# Antibody Fv designs against a DUF4440 domain-containing protein

Target, a DUF4440 domain-containing protein: MTTPQDAIAARRKLTNKLIAAKDAARLRPFFDPRITLIAGDGSLLLGAEDVLAAFAGQFADKGFVAYVRTTEDITLDAEGARAAERGRWVGTWKDAAEQSGTYLATWKKVTGQWVIENELFVTLA

Starting Fv, numbered sequentially along each chain: VH: QVQLVQSGAEVKKPGSSVKVSCKASGGTSDDFTEHWVRQAPGQGLEWIGRIDTSDGKINYNQKFKGRATITADKSTSTAYMELSSLRSEDTAVYYCARFDRTGSEDEYYWGQGTLVTVSS VL: QIQLTQSPSSLSASVGDRVTITCSASSSNLWIYWYQQKPGKAPKAWIYYDAYLGSGVPSRFSGSGSGTDYTLTISSLQPEDFATYYCQQDFEFPLTFGGGTKVEIK

All structures and binding effects described here were predicted by computation, and none was measured.

## Light-chain CDR-L2 and the heavy-chain loops

With light-chain Tyr49Asp, the binder was predicted to hold the target less tightly than the starting design. The swap replaced an aromatic ring in CDR-L2 with a short, negatively charged side chain. Neither version could be placed reliably on the target, so no particular contact accounted for the loss. The start remained the running best.

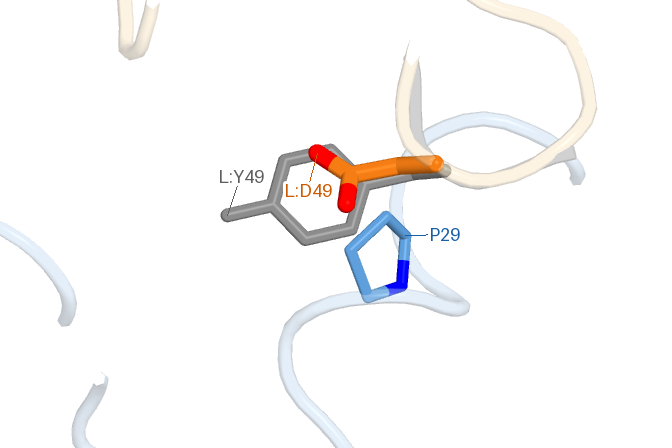
Light-chain Tyr49Asp near target Pro29, with the old binder laid onto the new pose, the old side chain in gray, the new one in orange and the target in blue. Dashes in these pictures mark polar contacts in a single prediction; a bond that most other predictions lack is treated as absent in the text.

Heavy-chain Asp30Gly, when assessed, underperformed the running best in the prediction. This CDR-H1 swap removed a negative charge and gave the backbone more freedom. The binding mode was uncertain before and after, which left the cause open, and Asp30 was kept.

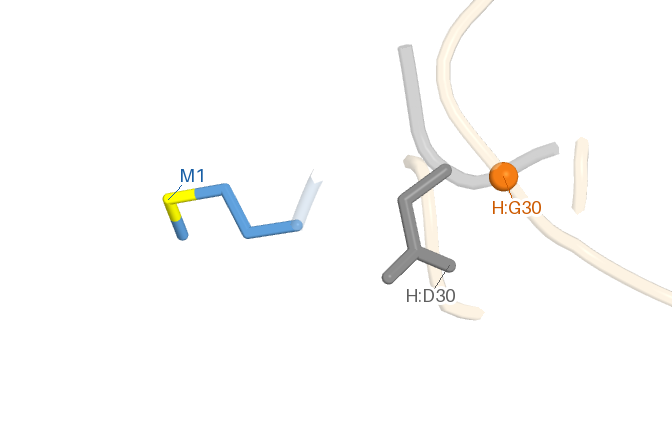
Heavy-chain Asp30Gly, shown with target Met1.

Light-chain Tyr52His seemed not to matter for predicted binding. Histidine preserved a flat ring with a polar edge in CDR-L2, but the Fv still had no dependable placement from which to read contacts. The swap was not carried forward.

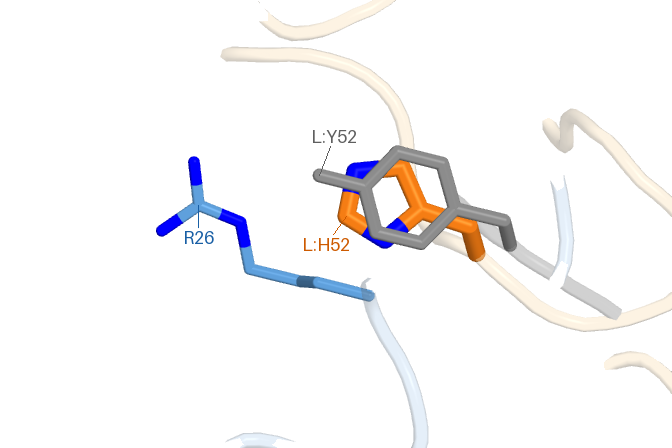
Light-chain Tyr52His, shown with target Arg26.

Under heavy-chain Arg101Glu, the interface was expected to become weaker. The swap reversed a charge in CDR-H3, although with both complexes unresolved, an effect of charge could not be told from one of size or shape. Arg101 stayed.

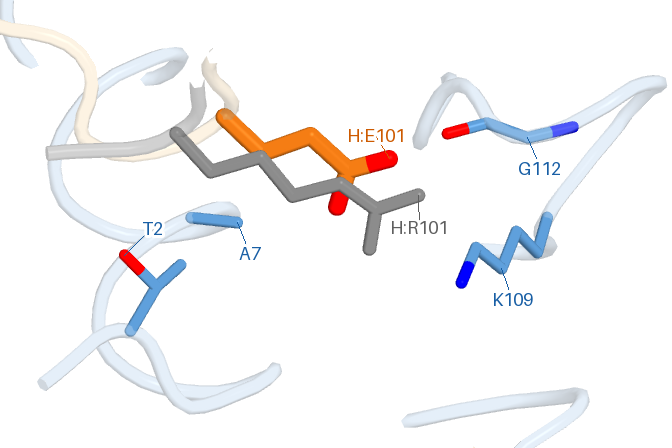
Heavy-chain Arg101Glu with target Thr2, Ala7, Lys109 and Gly112, the old binder laid onto the new pose.

## Light-chain CDR-L3 and CDR-L1

Light-chain Phe93Leu amounted to a predicted setback. Leucine kept this CDR-L3 position hydrophobic but gave up the broad face of the ring. That may have cost some packing, though neither model was certain enough to show it, and Phe93 was retained.

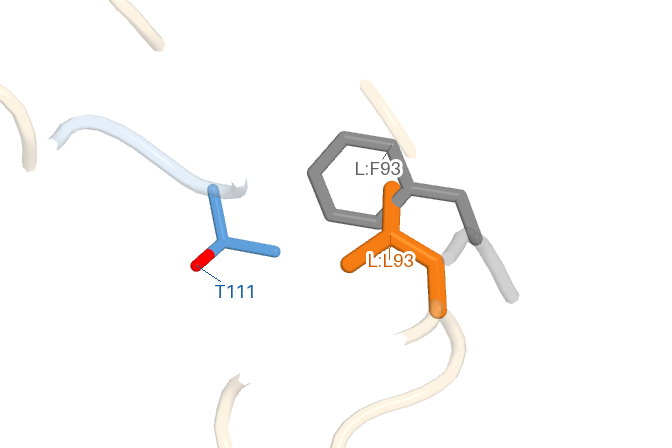
Light-chain Phe93Leu, shown with target Thr111.

No effect on affinity was expected from light-chain Ser27Gln. One neutral polar side chain in CDR-L1 gave way to a longer one, and the position of the Fv on the target remained unsettled. The running best did not change.

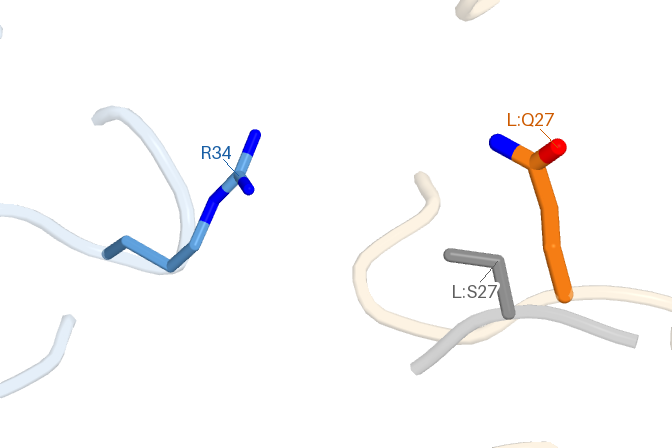
Light-chain Ser27Gln, shown with target Arg34.

With light-chain Ser27Ile, the modelled binder appeared to bind less tightly. Again there were no trustworthy contacts to consult. Since glutamine had been tolerated, the position may have preferred a polar side chain to a branched hydrophobic one. Ser27 was kept.

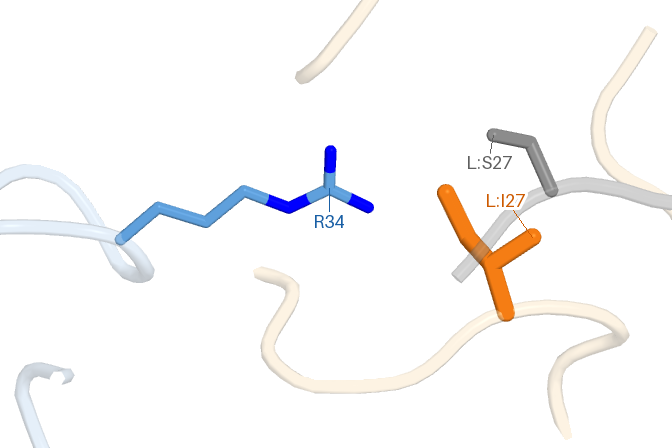
Light-chain Ser27Ile, shown with target Arg34.

On assessment, light-chain Phe91Tyr was predicted to outperform the running best by a wide margin. The phenylalanine version had no well-defined binding mode, whereas the tyrosine version settled onto the target. Tyr91, in CDR-L3, formed hydrogen bonds with target Asp32 and Lys108 and lay against target Asp32, Pro33, Arg34 and Val110.

The only chemical addition was a hydroxyl, a group able both to donate a hydrogen bond to a carboxylate and to accept one from a lysine. That pairing probably anchored the ring in one place. This design became the running best.

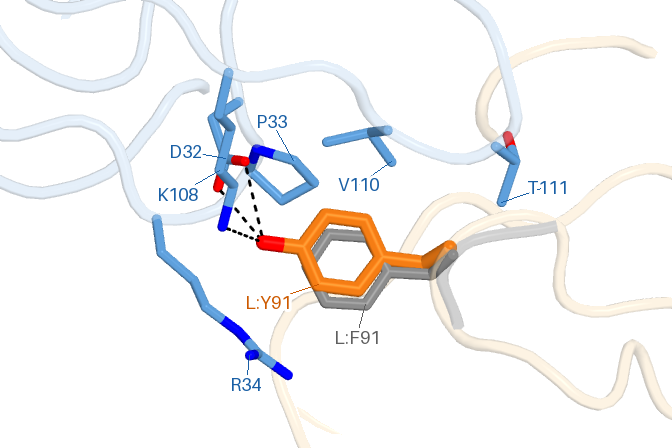
Light-chain Phe91Tyr among target Asp32, Pro33, Arg34, Lys108, Val110 and Thr111.

## Around target Pro29 and Pro33

Light-chain Tyr52Leu seemed to help predicted binding. The tyrosine had rested on target Arg26 and Pro29, while leucine kept Pro29 and met Ala25 in place of Arg26. A compact aliphatic side chain plausibly suited this small nonpolar patch on the target's helix better than a ring with a polar edge. That reading also fitted the neutral result for histidine, although histidine had been tried before Tyr91 was present. Leu52 joined Tyr91 in the running best.

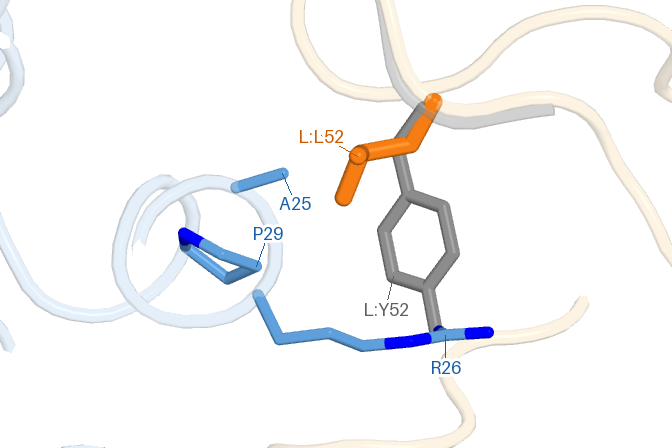
Light-chain Tyr52Leu beside target Ala25, Arg26 and Pro29.

Under light-chain Trp31Asp, the computed interface became far weaker. The CDR-L1 tryptophan had covered target Pro33, Val110 and Val115, and with aspartate the Fv could no longer be placed with any certainty. A small charged group was presumably a poor substitute on this hydrophobic surface, offering little area and being costly to remove from water. Trp31 was retained.

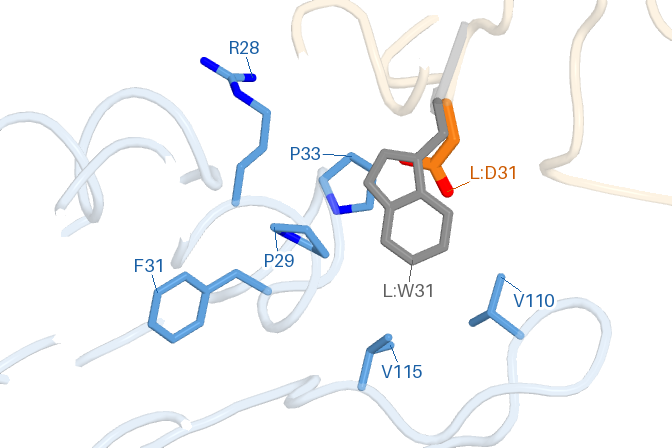
Light-chain Trp31Asp laid onto the earlier design's pose, with target Arg28, Pro29, Phe31, Pro33, Val110 and Val115.

## The target loops at Thr111 and Arg34

Light-chain Asp90His was, in sum, a predicted improvement. The CDR-L3 aspartate had made a hydrogen bond to target Thr111, and histidine kept such a bond while adding one involving the backbone. Elsewhere, target Arg34 lost its backbone hydrogen bonds with light-chain Ser28 and Asn29, along with its packing against light-chain Tyr91.

The contacts were therefore mixed and explained the gain only in part. A largely neutral ring may have been easier than a carboxylate to bury beside the threonine. His90 was carried forward with Tyr91 and Leu52.

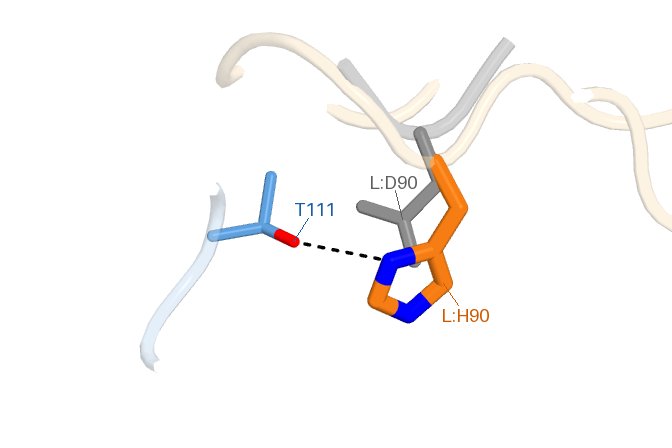
Light-chain Asp90His beside target Thr111.

The expected effect of light-chain Leu30Ile on affinity was beneficial. Leucine had only grazed target Pro33, and isoleucine made similarly slight contact with Pro33 and Arg34. More changed among its CDR-L1 neighbours: light-chain Ser27 gained a hydrogen bond to target Arg34, and light-chain Ser28 and Asn29 recovered their backbone bonds to it. In exchange, Asn29 stopped packing against that arginine, and light-chain His90 lost its backbone bond to target Thr111.

Isoleucine branches close to the backbone, so it may have acted indirectly, by favoring a loop shape that suited the arginine. The swap entered the running best.

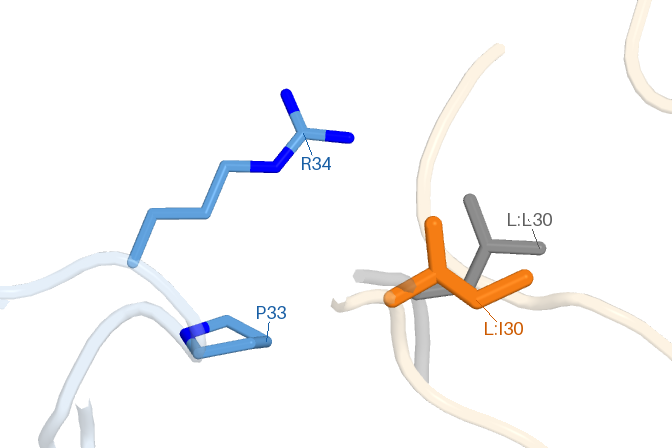
Light-chain Leu30Ile near target Pro33 and Arg34.

## Around target Arg28

With light-chain Trp31Tyr, the binder was predicted to grip the target less tightly. In the running best, tryptophan spanned target Pro29, Pro33, Val110 and Val115. Tyrosine kept only Pro33 of these, leaned on target Arg28, and made hydrogen bonds to the backbone of target Arg28 and Phe31. The salt bridge between light-chain Asp50 and target Arg28 disappeared, as did the packing of light-chain Tyr91 on target Asp32. Light-chain His90 traded its side-chain bond to target Thr111 for a backbone one.

The new hydrogen bonds apparently did not repay these losses. Together with the aspartate result, this suggested that the position needed broad hydrophobic coverage, and Trp31 stayed.

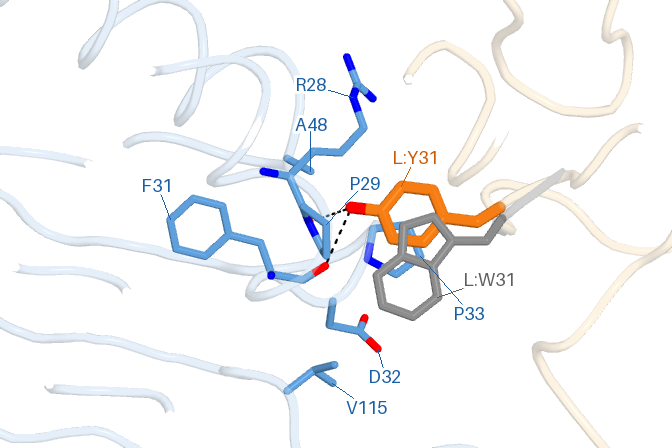
Light-chain Trp31Tyr among target Arg28, Pro29, Phe31, Asp32, Pro33, Ala48 and Val115.

Light-chain Tyr49Gln, once assessed, fell far short of the running best in predicted binding. Both side chains sat against target Arg28 and Pro29, so the contacts alone did not explain the drop. An aromatic face can pack closely on proline and arginine, and its absence was a plausible common reason why both glutamine and the earlier aspartate fared worse. Tyr49 was kept.

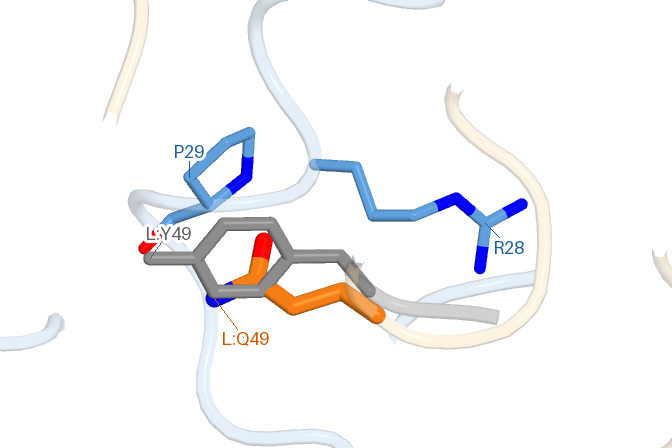
Light-chain Tyr49Gln beside target Arg28 and Pro29.

## Light-chain CDR-L3 at target Thr111

Light-chain His90Ala seemed to hurt binding in the prediction. Histidine had both hydrogen-bonded to target Thr111 and packed against it, while alanine offered only a backbone hydrogen bond. Light-chain Trp31 also lost touch with target Pro29. Because histidine had outranked aspartate as well as alanine, the site probably rewarded a side chain with some bulk that could form a hydrogen bond without bringing a negative charge. His90 remained.

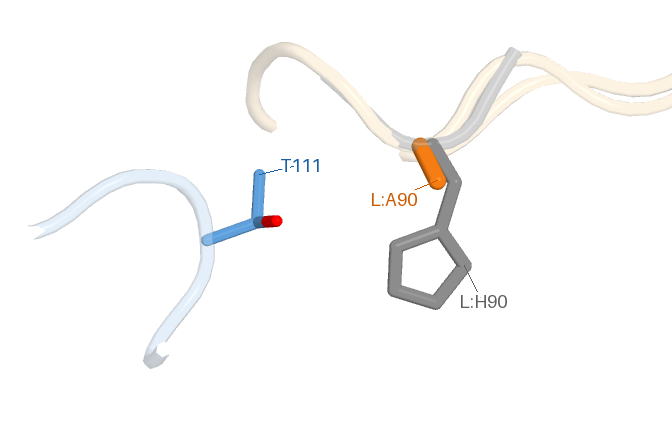
Light-chain His90Ala beside target Thr111.

## The whole interface

The best design overall carried light-chain Leu30Ile/Tyr52Leu/Asp90His/Phe91Tyr with an unchanged heavy chain. Its predicted binding was far better than that of the start, and its interface was modelled with confidence.

Its sequence: VH: QVQLVQSGAEVKKPGSSVKVSCKASGGTSDDFTEHWVRQAPGQGLEWIGRIDTSDGKINYNQKFKGRATITADKSTSTAYMELSSLRSEDTAVYYCARFDRTGSEDEYYWGQGTLVTVSS VL: QIQLTQSPSSLSASVGDRVTITCSASSSNIWIYWYQQKPGKAPKAWIYYDALLGSGVPSRFSGSGSGTDYTLTISSLQPEDFATYYCQQHYEFPLTFGGGTKVEIK

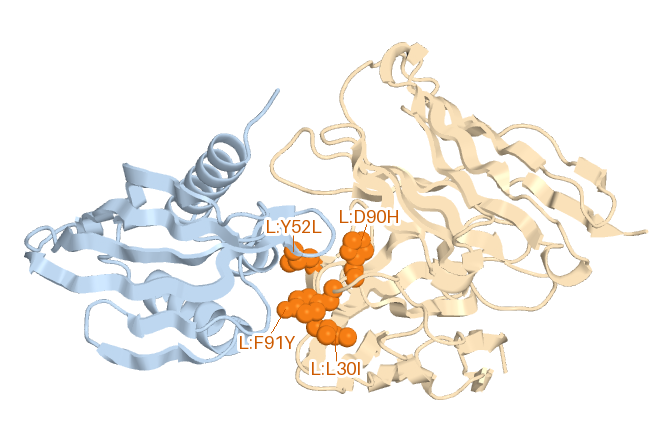
The whole final complex, with the target in pale blue, the binder in pale orange and the side chains that differ from the start as orange spheres.

The predictions favored an interface carried mainly by the light chain, with aromatic side chains at its core. Tyr91 supplied a hydroxyl for target Asp32 and Lys108, Trp31 spread a large ring over target Pro29, Pro33, Val110 and Val115, and Tyr49 lay against target Arg28 and Pro29. Around them, the preferred light-chain residues were an aliphatic Leu52 for target Ala25 and Pro29, a hydrogen-bonding His90 for target Thr111, and a branched Ile30 beside the stretch of CDR-L1 that held target Arg34.

Salt bridges joined heavy-chain Asp55 to target Lys109, heavy-chain Glu105 to target Arg26, and light-chain Asp50 to target Arg28, although Asp50 also sat near the like charge of target Glu49. None of these binder residues was swapped, so their individual worth remained unknown. Heavy-chain Arg101 met target Gln113, and light-chain Phe93 met target Thr111. The case for keeping those two, heavy-chain Asp30 and a polar light-chain residue 27 came from designs whose placement was uncertain.

Above all, the predictions argued against replacing light-chain Trp31 or Tyr49 with smaller polar or acidic side chains, omitting the hydroxyl of light-chain Tyr91, or giving up hydrophobic coverage of the target's prolines and valines in return for extra hydrogen bonds.